The target was a PTS fructose transporter subunit IIB from Bacillota.

Target sequence: MMIVAVTGCMMGIAHSHMAAAALKKIAEGRGFQIAVEVQGGIGISYELKPEDIEKADLVIIASDIKIKKEDRFAGKPVCKVKVAEAVKQPGRVLDKGLELLNKWRKDK

Starting minibinder: SARARRVALFERLLAEAVEEEERERRGYSNPEERRAAVLALAVWRVIQRYGDRFVDEIVEGFVRYGRRRDESEELVEQVAREVYEIYRD

In silico complex, binder last:
């Protein structure tokens, strides 16, 4: 299972980085592969590689802003949550994403 | 007091966590963004270790850490505010 994620926040720097760390910790703790990109007012850090996006089974967007380059995820199941939820409840976010992925696969 | 001892402990733990995050945070082109990430993740690591109930004391330790190390006052205040926004004391 390969997961890609994008975290983003409008005014602050800390929220998106904390969310990225929380998502990475929970996903890796459950044995999933994950790559997390951080978008802020200055730019993009840890930008997702095209090959990782292509391999991704699930996309998680944890952002309080409209993220840049969202078109990269066309045709993928996308779970959108607030940044604070990803920081405080990353397990719940991952559960939501996995449930969305299951429904996505059944609809094919 | 027990509270004062905990705040002092958290200040020391934050110094350790900052050192760890400094080694881990690579690939940033913007040094100000990197510093903010280092400080924020250090605070986050201590909160994960001790629990949300200590957020006030951890942030107090973080402010003391920032002053001792001459961190940007603006940056310390911003990180502290963002932590409170998430954990809602």
């Amino acid at each position: 299972m390969m997961i890609v994620a994008v975290t983003g926040c409008m005014m602050g720097i800390a929220h998106s980085h904390m969310a990225a760390a929380a998502l990475k910790k929970i996903a890796e703790g459950r044995g999933f592969q994950i790559a997390v990109e951080v978008q802020g007012g200055i730019g993009i850090s840890y930008e997702l590689k095209p090959e990782d996006i292509e391999k991704a089974d699930l996309v998680i967007i944890a952002s309080d802003i409209k993220i840049k380059k969202e078109d990269r995820f066309a045709g993928k199941p996308v779970c959108k949550v607030k940044v604070a939820e990803a920081v405080k409840q990353p397990g719940r976010v991952l559960d939501k994403g996995l449930e969305l992925l299951n429904k996505w696969r059944k609809d094919k | 007091s027990a509270r004062a001892r905990r705040v002092a402990l958290f200040e020391r733990l934050l110094a350790e966590a900052v050192e760890e995050e400094e080694r881990e945070r690579r690939g940033y082109s913007n040094p100000e963004e990197r510093r903010a990430a280092v400080l924020a993740l250090a605070v986050w690591r201590v909160i994960q270790r001790y629990g949300d109930r200590f957020v006030d004391e951890i942030v107090e330790g973080f402010v003391r850490y920032g002053r001792r190390r001459d961190e940007s006052e603006e940056l310390v205040e911003q990180v502290a505010r963002e932590v409170y926004e998430i954990y809602r004391d």

All structures and outcomes described here were predicted computationally, not measured by experiment.

The first step was R25L, in helix 1 of the binder, where the arginine only grazed target Y46. The mutant ranked lower, and the starting sequence remained the working design. Leucine made equally little contact, so the interface offered no clear explanation. A hydrophobic side chain may simply have been out of place at the rim.

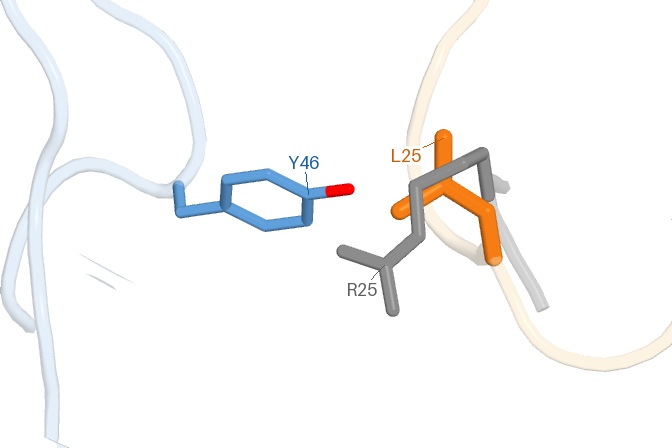
R25L beside target Y46, with the old side chain in gray, the new one in orange and target residues in blue. Here and below, any dashes link polar atoms that lie close in one sampled model; the text follows the consensus of the predictions, so the two can differ.

L41V shortened a helix 2 side chain that had brushed target H17, M18 and A21. Predicted binding was stronger, and this became the working design. Valine packed against H17 and A21. Nearby, binder E33 gained a hydrogen bond to target H17, binder A40 reached target M18, and binder W44 formed a hydrogen bond to the backbone of target V87. The more compact side chain probably let helix 2 settle better against the target.

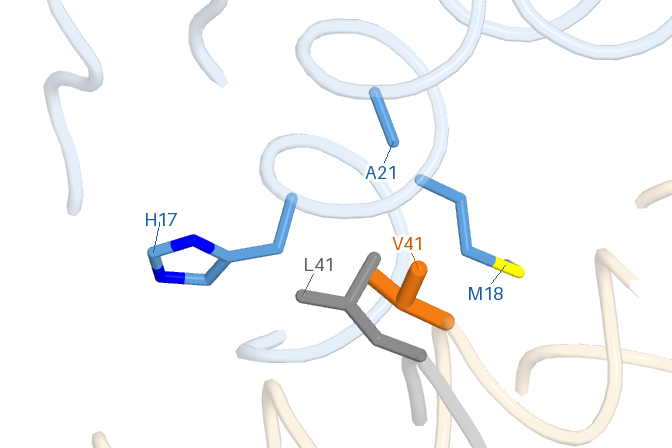
L41V with target H17, M18 and A21.

Next came E82R, in helix 4. The glutamate lay against target G12, A14 and H15 and hydrogen-bonded to the backbone of I13, A14 and H15. The calculation disfavored the mutation, and it was dropped. Arginine found hydrogen bonds to target H15 and the M11 backbone but lost those to I13 and A14. These two residues begin a target helix, whose exposed backbone NH groups likely suited a carboxylate better than a positive charge.

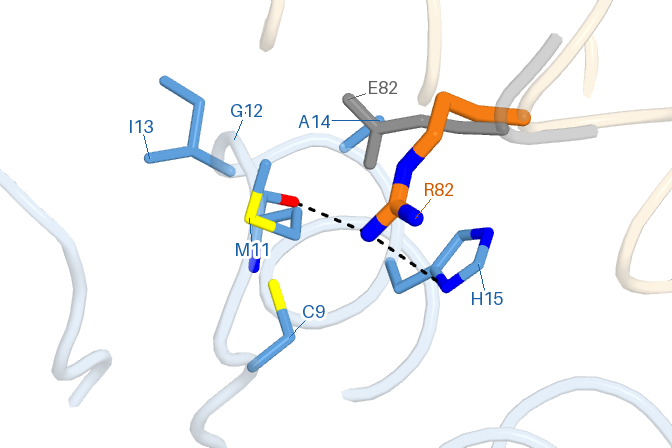
E82R with target C9 and M11 through H15.

R26W changed a loop residue that met target Y46 through a backbone hydrogen bond. The ranking hardly moved, so the arginine stayed. Tryptophan kept that bond and added packing against Y46, but binder A40 lost target M18 and binder W44 lost its bond to target V87. The gain at the edge may have been offset by these losses.

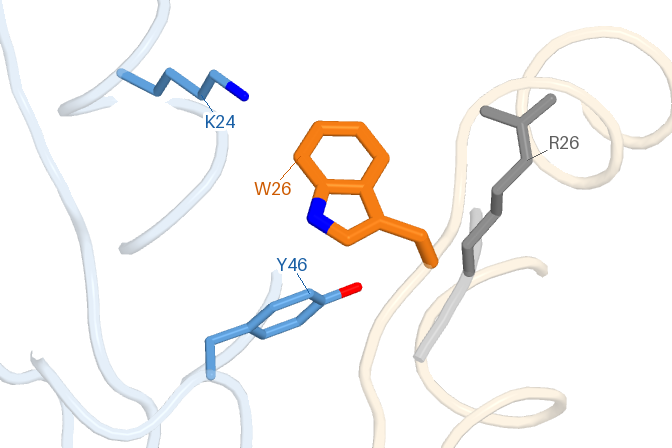
R26W with target K24 and Y46.

In the same loop, Y28L replaced a tyrosine that rested on target H17 and Y46 and hydrogen-bonded to H17. This mutation was expected to help and joined L41V in the working design. Leucine kept the packing on both residues, while binder E33 picked up packing on target I13 and I42. The gain came despite the loss of the tyrosine's hydrogen bond, along with those from binder R26 to target Y46 and binder E82 to target I13. A smaller side chain may have given E33 room to fit more closely.

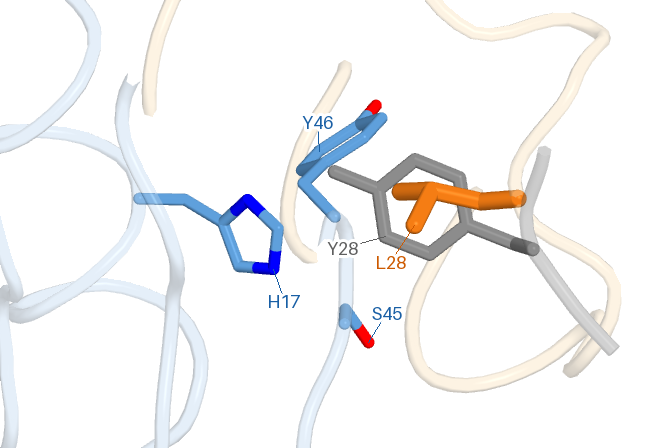
Y28L with target H17, S45 and Y46.

A36V enlarged a helix 2 alanine that sat against target I13. Predicted binding was essentially unchanged, and the mutation was not kept. Valine touched target A14 as well, and binder E82 regained its bond to I13, but binder V83 came away from target M18. There appeared to be room for a little more bulk here, with no net benefit.

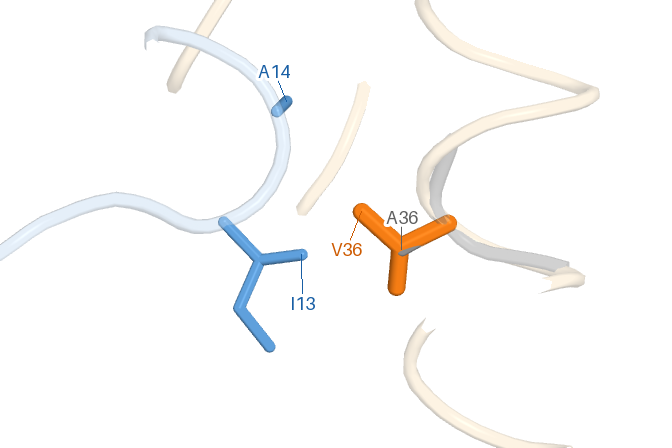
A36V with target I13 and A14.

E33K reversed a charge in helix 2, where the glutamate packed against target I13, H17 and I42 and hydrogen-bonded to H17 and S45. The mutant ranked far lower and was discarded. Lysine still lay along both isoleucines but made neither hydrogen bond, and binder L28 also lost touch with H17. The site probably needed a hydrogen-bond acceptor, a role that lysine's charged amine cannot fill.

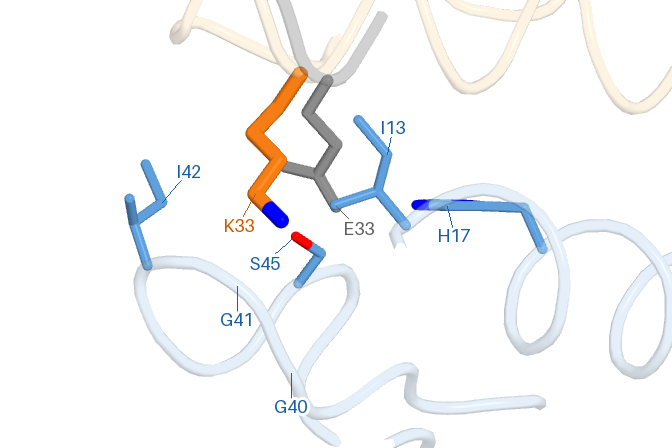
E33K with target I13, H17, I42 and S45.

The following step, N30I, altered a loop asparagine that leaned on target I42. Predicted binding was much weaker, so N30 was retained. Although more hydrophobic, isoleucine made no lasting contact with the target, and binder L28 slipped off target H17. Asparagine often supports turns that a beta-branched residue fits poorly, so the mutation may have disturbed the shape of the loop.

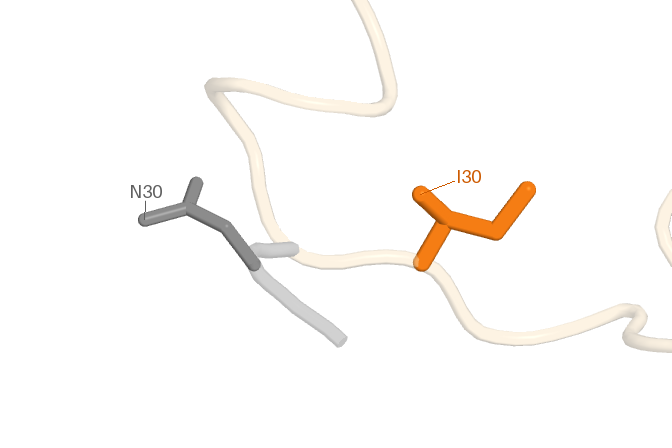
N30I, with the old binder laid onto the new pose and no target residue near enough to draw.

E33Y put an aromatic ring in place of the glutamate that linked target H17 and S45 and touched I13 and I42. It was strongly disfavored, and the working design kept E33. Tyrosine packed against H17 and I42 but lost I13 and both hydrogen bonds. Together with the lysine result, this suggested that packing alone could not replace the carboxylate's polar contacts.

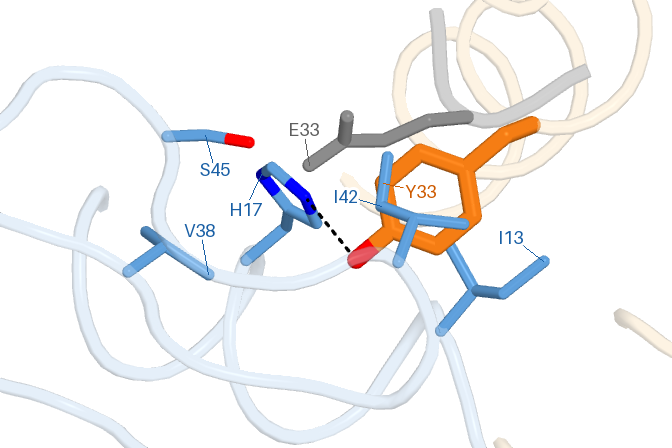
E33Y with target I13, H17, I42 and S45.

L13A trimmed a leucine in binder helix 1 that had no persistent contact with the target. The two designs ranked about level, and the leucine stayed. Alanine was also out of contact, and although binder I86 lost its packing on target A84, that seemed to matter little.

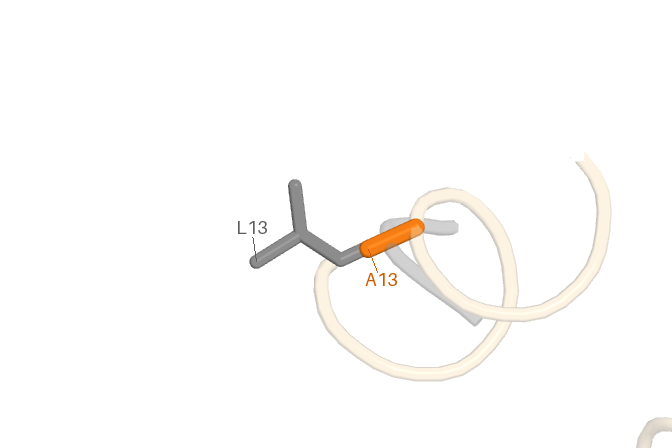
L13A, with no target residue near enough to draw.

E82R was then tried on the working design that now included Y28L. Here the glutamate touched target G12, A14 and H15 and bonded to the backbone of A14 and H15. The mutation was expected to hurt and was set aside. Arginine held on to H15 but gave up the G12 contact and the A14 bond. Binder E85 also lost its hydrogen bond to H15, and binder V83 its packing on target M18. Similar results in both backgrounds supported the idea that the start of this target helix preferred an acidic partner.

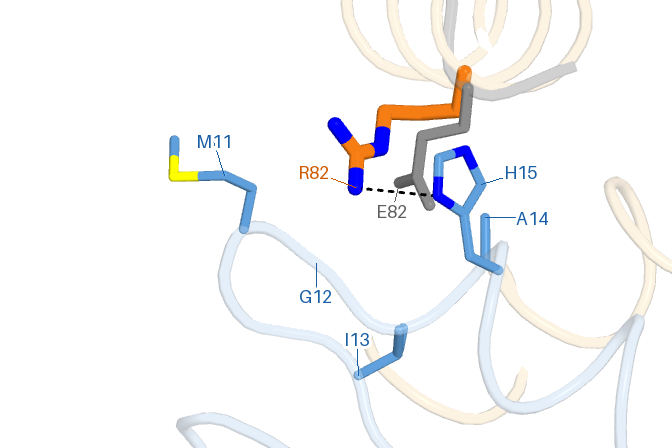
E82R in the Y28L background, with target M11 through H15.

R5A removed a charged side chain in helix 1 that did not engage the target. The calculation showed no real preference, leaving the working design as it was. Alanine made no contact either, consistent with a position outside the interface.

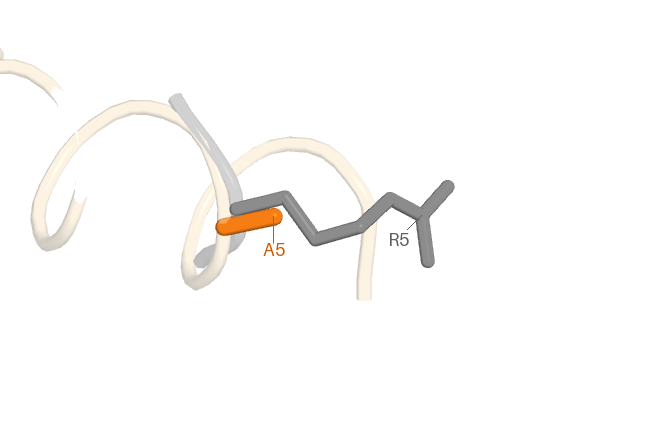
R5A, with no target residue close enough to show.

In helix 3, D56E lengthened an acidic residue that had no regular contact with the target. Predicted binding stayed about the same, and the aspartate was kept. Glutamate did not reach the target either. A backbone hydrogen bond appeared between binder I86 and target K88, with no evident benefit.

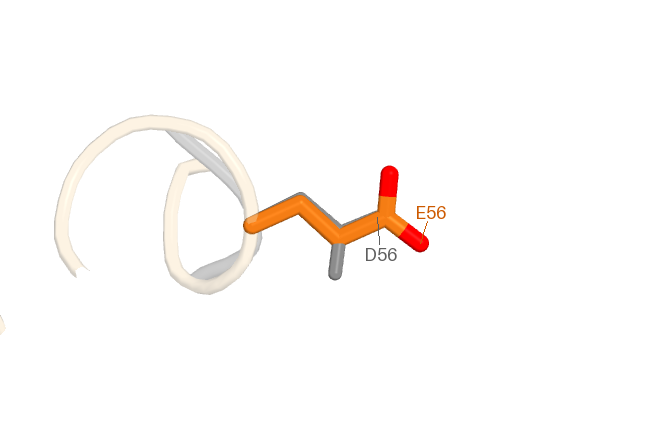
D56E, with no target residue in drawing range.

R25Q returned to the helix 1 arginine, which now lightly touched target H17, A21 and Y46. The mutation was neither favored nor disfavored and was not carried forward. Glutamine formed a hydrogen bond to Y46, but such a bond at the rim may be worth little more than one to water. Set beside R25L, the result hinted that this position tolerated polar residues better than hydrophobic ones.

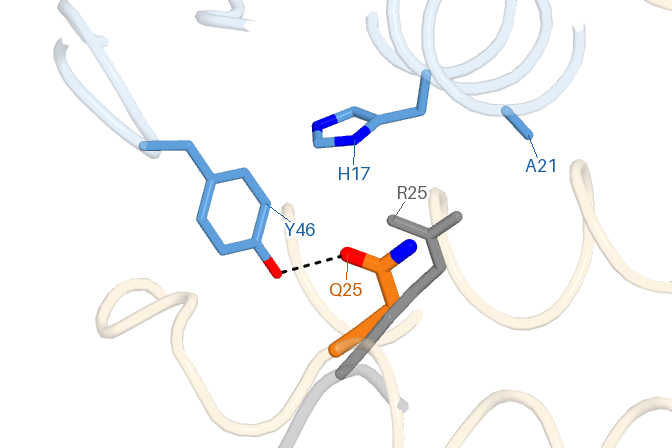
R25Q with target H17, A21 and Y46.

A37G removed the helix 2 methyl group that pressed against target H17. The design fell far down the ranking, so the alanine remained. Glycine scarcely reached H17, binder E33 lost its packing on target I13, and binder W44 lost its bond to target V87. The methyl probably filled a snug space, and glycine may also have loosened the helix that carried these other contacts.

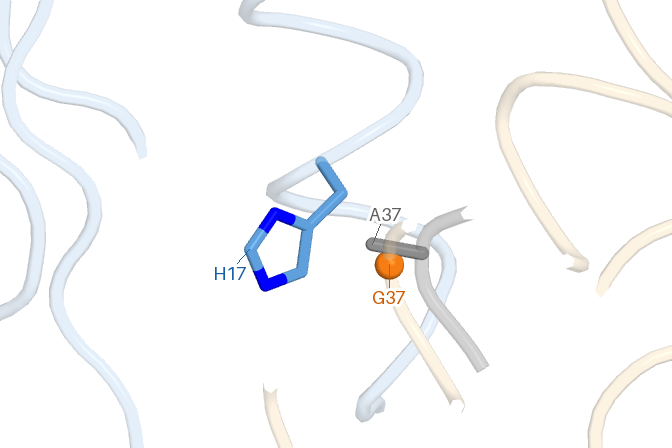
A37G with target H17.

V41N placed a polar amide where the helix 2 valine packed against target H17 and A21. Predicted binding was weaker, and valine was retained. Asparagine only skimmed H17, M18 and A21, much as the original leucine had. Of the residues tried here, valine seemed to offer the best combination of compact shape and nonpolar surface.

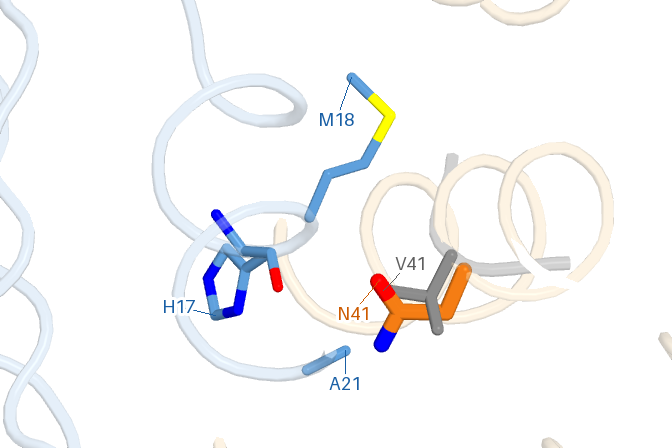
V41N with target H17, M18 and A21.

The best design overall carried Y28L and L41V. It ranked far higher than the starting minibinder, and its interface was predicted with confidence.

Final sequence: SARARRVALFERLLAEAVEEEERERRGLSNPEERRAAVLAVAVWRVIQRYGDRFVDEIVEGFVRYGRRRDESEELVEQVAREVYEIYRD

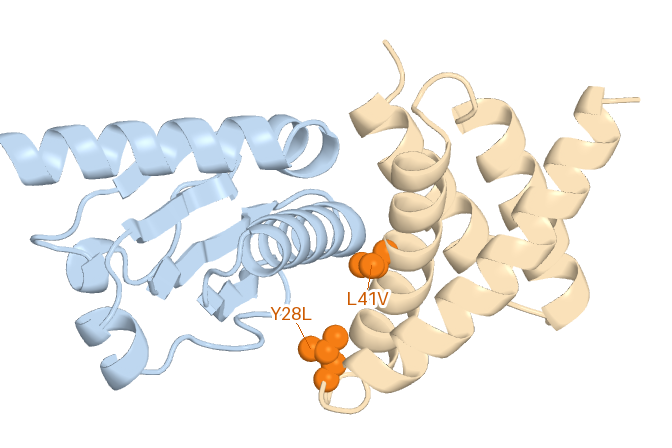
The final complex, with the target in pale blue, the binder in pale orange and the mutated side chains as orange spheres.

For this target, the predictions favor a binder that fits closely along the helix running from target I13 to K25 and holds it with well-placed acidic residues. Binder position 33 prefers glutamate, bonding to target H17 and S45, and so does position 82, facing the backbone at the start of that helix. Around target H17, modest nonpolar side chains are favored: leucine at binder position 28, alanine at 37 and valine at 41. Asparagine at binder position 30 keeps the loop against target I42. In the model, binder W44 covers target M18, A21, A22 and K25, while binder A40, V83, E85, I86 and Y87 extend the interface over target A14, H15, M18, A84, V87 and K88, though none of these binder residues was varied.

The calculations argue against lysine or tyrosine at binder position 33, arginine at 82, glycine at 37, isoleucine at 30, asparagine at 41 and leucine at 25. Extra bulk at 26 or 36, and the mutations tried away from the interface, brought no predicted gain.